Q: The target is a bacterial DOPA 4,5-dioxygenase, with this sequence: MEKDIIKITGFHAHVYFDPMSREAATRIREGLDTKFDVRLGRWHDQPVGPHPKAMYQVAFLPNQFDKVVPWLMLNREGLVILVHPETGNDVADHTDNSLWLGEKLELNIDFLRR

The starting binder is a nanobody: QVQLVESGGGLVQPGGSLRLSCAASGFIFENHSMGWFRQDPGKEREFVAALLTEGGRTAYADSVKGRFTISRDNAKNTLYLQMNNPKPEDTAVYYCARITSVFRPFRASYYPYWGQGTQVTVSS

The two are predicted to dock like this:
Amino acid sequence: MEKDIIKITGFHAHVYFDPMSREAATRIREGLDTKFDVRLGRWHDQPVGPHPKAMYQVAFLPNQFDKVVPWLMLNREGLVILVHPETGNDVADHTDNSLWLGEKLELNIDFLRR
Amino acid sequence: QVQLVESGGGLVQPGGSLRLSCAASGFIFENHSMGWFRQDPGKEREFVAALLTEGGRTAYADSVKGRFTISRDNAKNTLYLQMNNPKPEDTAVYYCARITSVFRPFRASYYPYWGQGTQVTVSS
């Protein structure tokens, strides 16, 4: 059954990094902050929730998708980025509904099942 | 580095008018939602007006609706608040903020970028 994209209320991007790539993650974060209407989450230098690596979250509304995501495609400096919608189904949003730039990481999905 | 600098505050008589300005730098101004907040001594900053990237939509606190107008000049990287028919209860320090469309309602605690504030005093 076709699902209506009107269910998407927003998007998250997660920029993953490690100690060797934190400087690149900083450049990406600064670019996002100066260029787009986004909310930047805190730096998580240790794994948190379903995320297996250090990362920070970027939240944005659907009208930013066609600006933010293409910019990340060209400017991620090889860093892995998860992009997913907010539909109200956290598990599906991090699995079936997700978009990965670079390699796909194994998320700890059990944190999303309460 | 994001910088926001308010100007144009001062003393105004009830029923008069005053226009506040906020000079912005360090980001692509036209791509960001902006807002005005105000603060009475001993209270939290309260929302006054927002100008959003979503189709240029505006939002106002009920207390100022119909009297204040938020606007921007993207060529000058400047945000404005036109304050018409001010009342003594509009007396406050007014702050320019870079906000996001992501959060509702518009609460000051959501946002990291602020100007230094400009005092508006409406004589009684």

Where does it sit?

A: On a patch of helix, loop and strand, centred on target residues Asp33 to Arg39, with Ala59 to Leu61 alongside. Numbering is sequential along each chain, not by an antibody scheme. All structures and binding changes here are computed predictions, not measurements.

Q: Each step mutates the best design so far, the parent. What do R98S and T100L do?

A: They cause a large predicted loss. In CDR3, Arg98 forms a salt bridge with target Asp33 and hydrogen-bonds to its backbone, while Thr100 only grazes the target. The variant has no reliable pose. Losing the charge pair is a plausible cause, but neither mutation is tested alone.

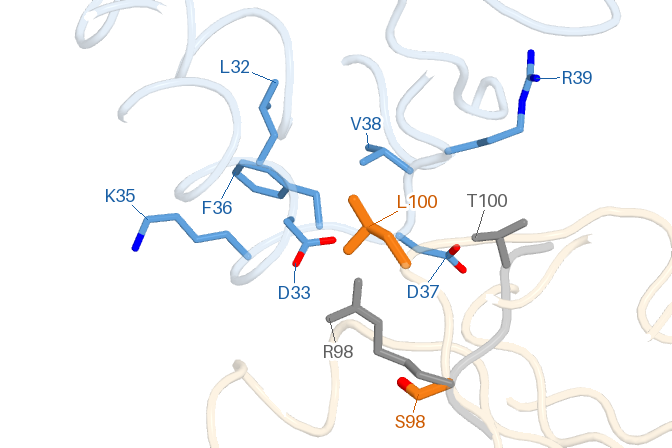
R98S and T100L are overlaid on the parent's pose near target Asp33 and Asp37, with old side chains gray, new ones orange and target residues blue. Here and below, any dashes link polar atoms that lie close in one sampled model; only those that persist from model to model count as bonds in the text.

Q: And S33K with E54D?

A: Predicted affinity decreases sharply. Binder Ser33, in CDR1, hydrogen-bonds to target Asp37, and Glu54, in CDR2, brushes target Leu61 and Asn63. The model cannot place the variant confidently. Lysine complements aspartate's charge but may be too long here.

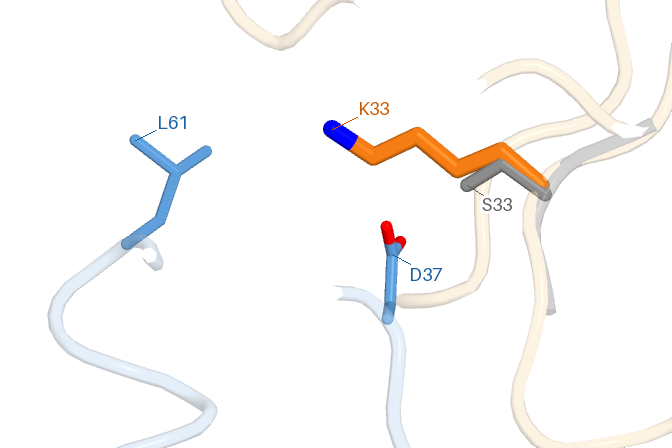
S33K is overlaid on the parent's pose beside target Asp37 and Leu61.

Q: What about T100H and V102F in CDR3?

A: The modelled interaction gets weaker. His100 remains peripheral. Phe102 keeps valine's packing against target Ala59 and Phe60 and adds Arg39 and Leu61, but target Asp37 loses its packing with binder Thr53 and its backbone hydrogen bond from Ser101. Added bulk may disturb those neighbours.

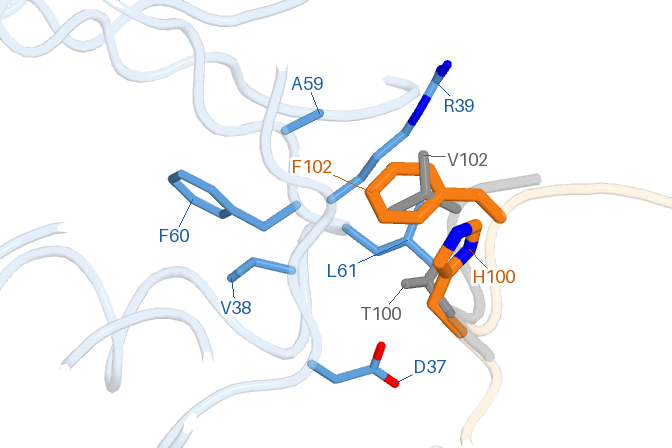
T100H and V102F appear with target Asp37 to Arg39 and Ala59 to Leu61.

Q: What does F103N do?

A: It brings a predicted gain and is carried forward. Phe103 in CDR3 rests against target Arg39, whereas asparagine hardly reaches it, and binder His32 loses its packing with target Thr34. These contacts do not explain the improvement.

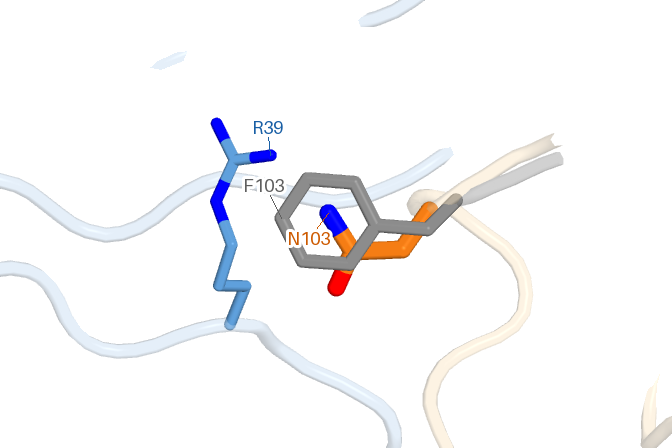
F103N is shown beside target Arg39.

Q: How does V102A fare?

A: It is far less likely to bind, by the model. In this parent, Val102 lies against target Ala59, Phe60 and Leu61. Alanine yields no dependable pose, probably because it covers too little of that hydrophobic patch.

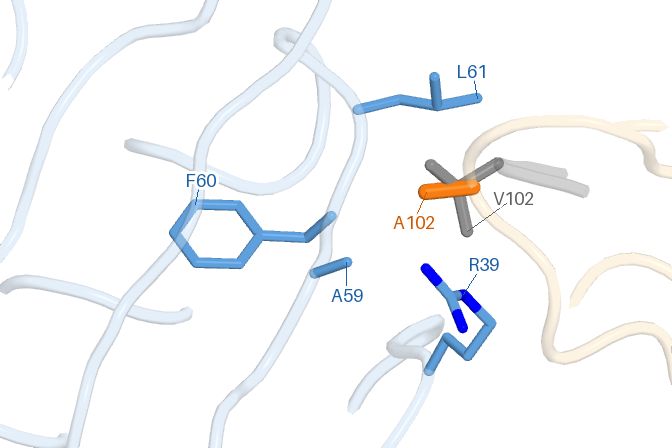
V102A is shown with target Arg39, Ala59, Phe60 and Leu61.

Q: And T53S, in CDR2?

A: Predicted affinity increases, making this the parent. Serine retains threonine's hydrogen bond and packing with target Asp37. Binder Glu54 now settles against target Asn63, and binder Asn103 against target Arg39. Dropping a methyl group while keeping the hydroxyl may allow a closer fit.

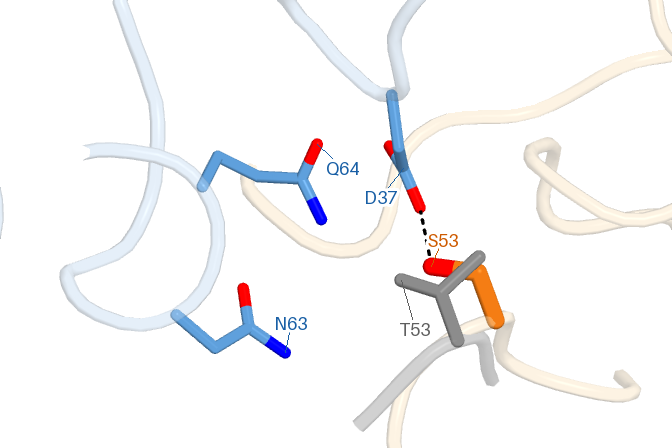
T53S appears with target Asp37, Asn63 and Gln64.

Q: What happens with N31L and N103K?

A: The pair underperforms badly in silico. The parent's Asn31 hydrogen-bonds to the backbone of target Lys35, and its Asn103 to target Arg39; the variant's placement is uncertain. Leucine's side chain cannot hydrogen-bond, and lysine may repel arginine, so either could be responsible.

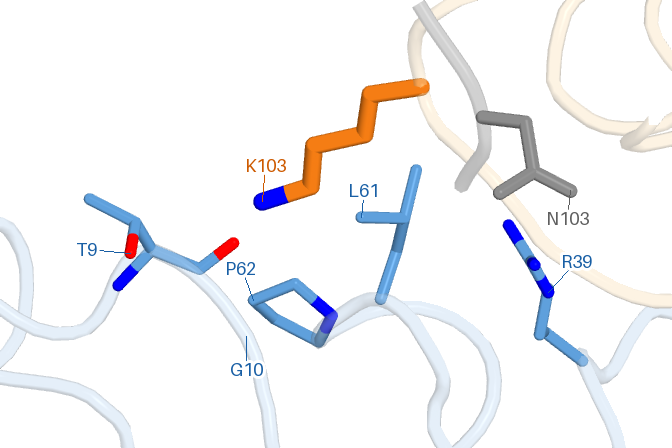
N103K is overlaid on the parent's pose near target Arg39 and Leu61.

Q: What about S33T alone?

A: The modelled interaction gets much weaker. Serine's hydrogen bond to target Asp37 disappears, threonine finds no lasting contact, the pose shifts, and binder Glu54 leaves target Asn63. Even one extra methyl group seems hard to accommodate.

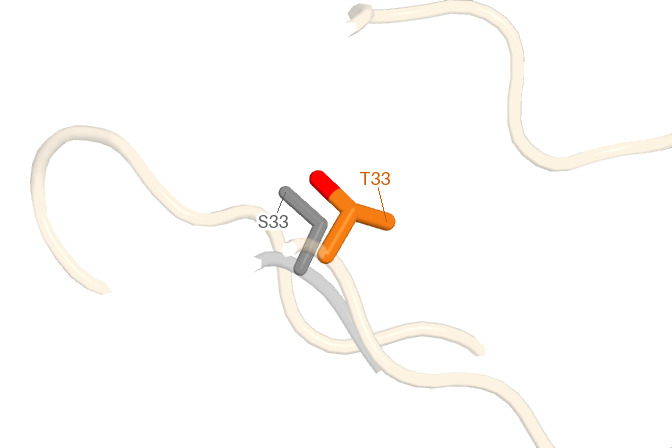
S33T is shown with the parent laid onto the variant's pose.

Q: And N103Y with Y113Q?

A: The result is a predicted loss. Tyr103 preserves the hydrogen bond and packing with target Arg39, but Gln113 loses both of those contacts that Tyr113 makes with target Asp33. That is the likelier cost, despite a new hydrogen bond from binder Thr100 to target Asp37.

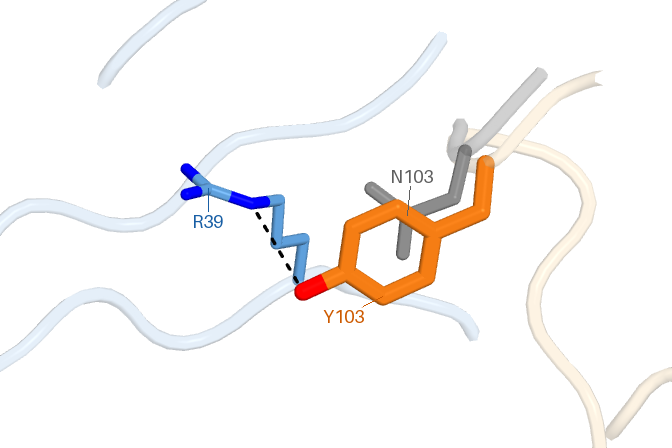
N103Y is shown beside target Arg39.

Q: What does S53Y do?

A: Predicted affinity decreases steeply. Ser53 fits against target Asp37 and hydrogen-bonds to it, while tyrosine gives no trustworthy pose. Serine, threonine and tyrosine all carry a hydroxyl, so their order suggests that size matters here.

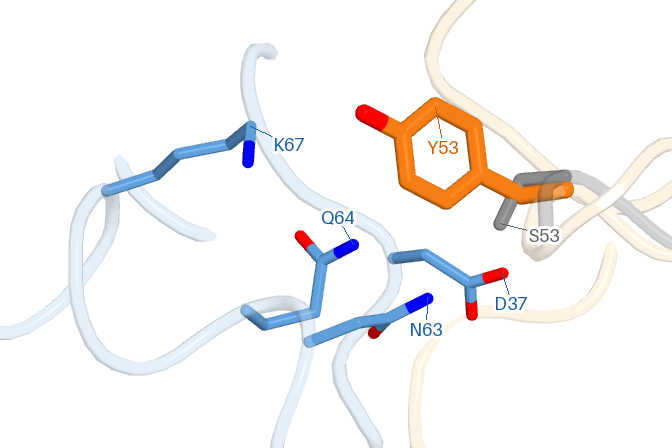
S53Y is overlaid on the parent's pose near target Asp37, Asn63, Gln64 and Lys67.

Q: How about E54K and Y113V?

A: They bring a large predicted loss. The parent's Glu54 touches target Asn63 and its Tyr113 bonds to target Asp33, but the variant cannot be placed reliably. The charge reversal and the loss of tyrosine's ring and hydroxyl could each contribute.

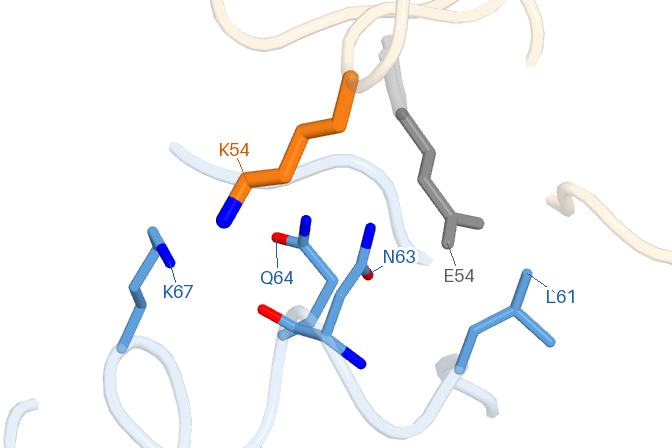
E54K is overlaid on the parent's pose near target Asn63 and Lys67.

Q: And H32N with S101L?

A: Binding becomes much less likely, by the model. Binder His32 hydrogen-bonds to the backbone of target Asp33 and Phe36, while Ser101 holds target Asp37 through both backbone and side chain. No convincing pose remains. Asparagine may reach less well, and leucine replaces a hydroxyl with bulk.

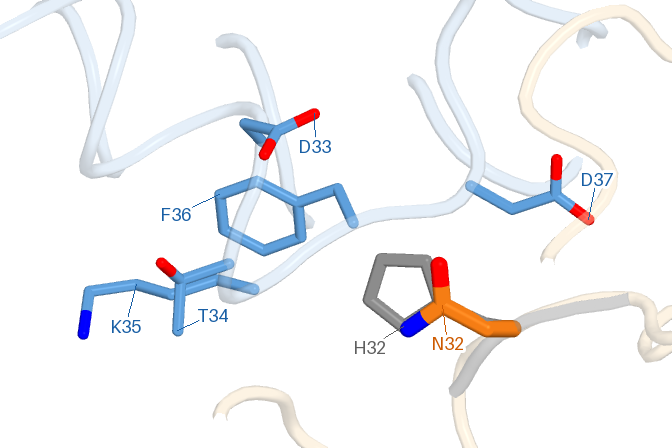
H32N is overlaid on the parent's pose along target Asp33 to Asp37.

Q: What about F27L, in CDR1?

A: It underperforms by a wide margin in silico. Phe27 leans on target Thr34, and with leucine the model finds no clear arrangement. Hydrophobicity alone seems insufficient; the ring may supply shape or support the loop.

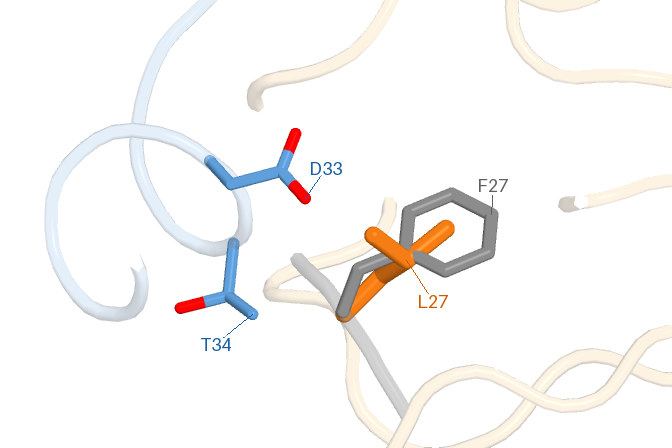
F27L appears with target Asp33 and Thr34.

Q: And F27Y with S33K?

A: The modelled interaction gets far weaker. The parent's contacts with target Thr34 and Asp37 give way to an uncertain pose. Lysine may again crowd binder position 33, so tyrosine at 27 cannot be judged separately.

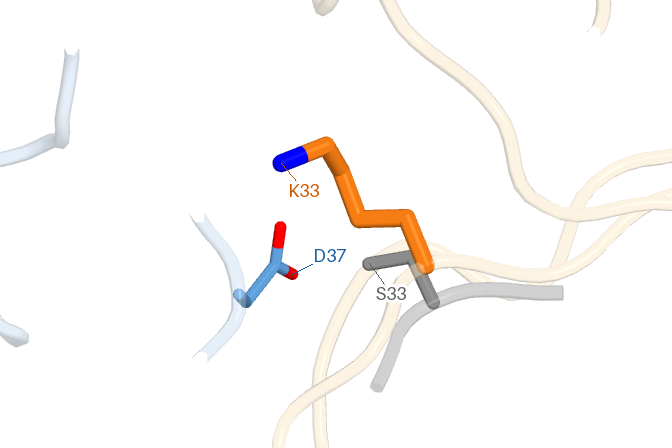
S33K is overlaid on the parent's pose beside target Asp37.

Q: What do R107N and Y110E do?

A: Together they outperform the parent in silico, and both are kept. Neither CDR3 position has a stable target contact before or after, so contacts offer no explanation. A more negative loop might suit target Arg39, but that is conjecture.

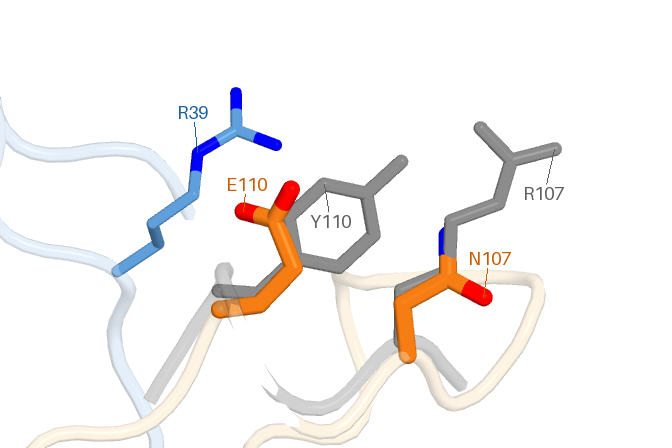
R107N and Y110E are shown with target Arg39.

Q: How does V102A fare in this parent?

A: Predicted affinity decreases. Val102 nestles against target Arg39, Ala59, Phe60 and Leu61, which alanine only skims. The penalty is milder than before, suggesting that this parent better tolerates lost packing.

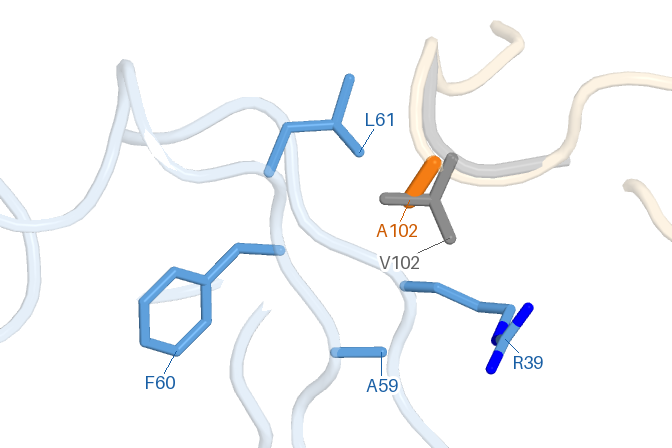
V102A appears with target Arg39 and Ala59 to Leu61.

Q: And V102A together with P105G?

A: Predicted binding is about unchanged, and the parent stays. Ala102 trades valine's packing for a backbone hydrogen bond to target Arg39. Binder Thr100 gains hydrogen bonds to target Asp37 and the Val38 backbone, and binder Asn103 gains one to Arg39. Position 105 makes no steady contact either way, but glycine's flexibility may let CDR3 compensate.

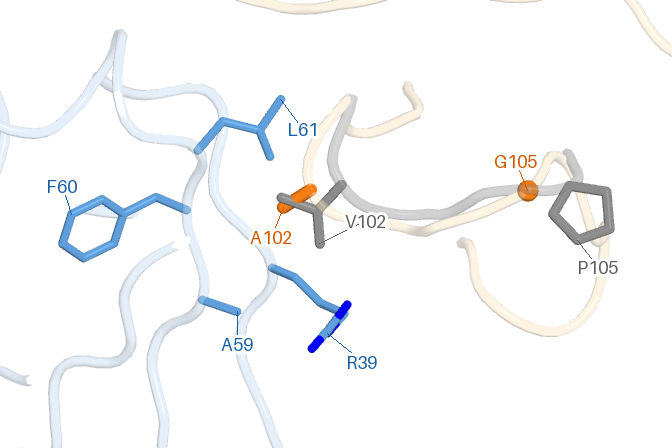
V102A and P105G appear with target Arg39 and Ala59 to Leu61.

Q: What about Y111F?

A: It roughly ties in silico and is not kept. Neither ring engages the target consistently, so this CDR3 hydroxyl seems dispensable, although binder Val102 loses its packing with target Arg39.

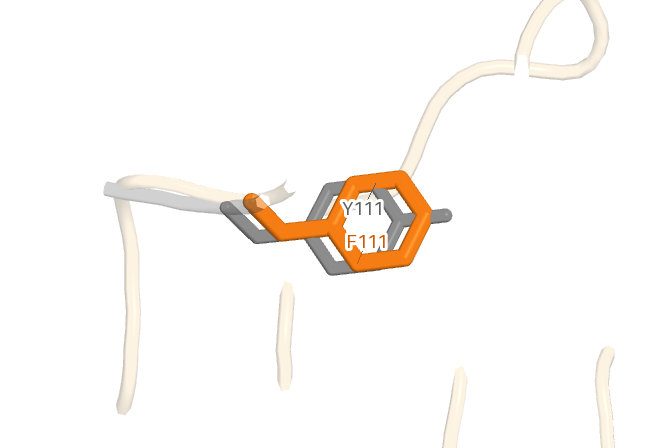
Y111F is shown in close-up.

Q: And S33D with Y113F?

A: The predicted loss is large. The mutations remove the hydroxyls that bond to target Asp37 and Asp33, respectively, and no reliable pose emerges. The new aspartate may also repel Asp37.

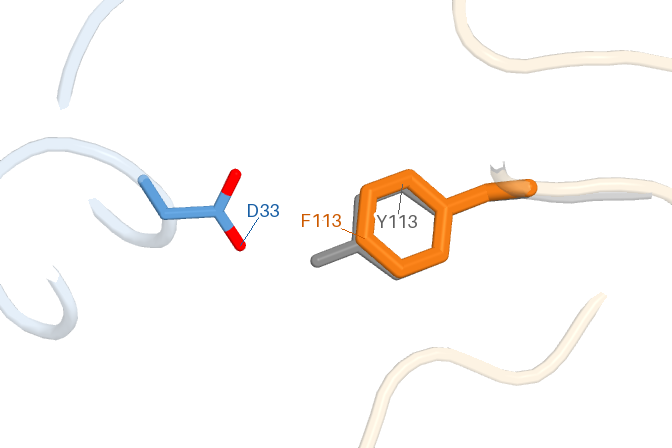
Y113F is overlaid on the parent's pose beside target Asp33.

Q: Which design comes out best?

A: The one carrying T53S, F103N, R107N and Y110E, with a confidently modelled interface and a large predicted gain over the start: QVQLVESGGGLVQPGGSLRLSCAASGFIFENHSMGWFRQDPGKEREFVAALLSEGGRTAYADSVKGRFTISRDNAKNTLYLQMNNPKPEDTAVYYCARITSVNRPFNASEYPYWGQGTQVTVSS

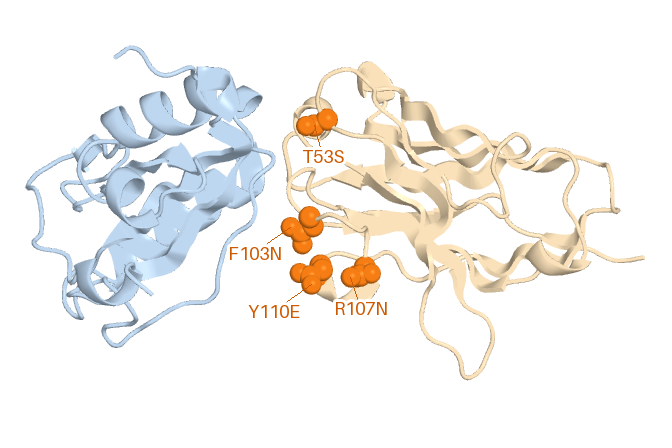
The final complex shows the target in pale blue and the binder in pale orange, with side chains changed from the start as orange spheres.

Q: What does this target want from a binder?

A: The predictions favor polar partners for two target aspartates. Asp37 takes small hydroxyl side chains, with serines at binder positions 33, 53 and 101. Target Asp33 takes the charge of Arg98 and the ring and hydroxyl of Tyr113, though both are only mutated in pairs.

In CDR1, the predictions favor Phe27 against target Thr34, with binder Ile28, Asn31 and His32 hydrogen-bonding to the target backbone. In CDR3, they favor Val102 over target Ala59 to Leu61, asparagine rather than phenylalanine at 103, and Asn107 together with Glu110.

They argue against extra bulk at binder positions 33 and 53, removing the aspartates' partners, and shrinking Val102 without a compensating change in the loop.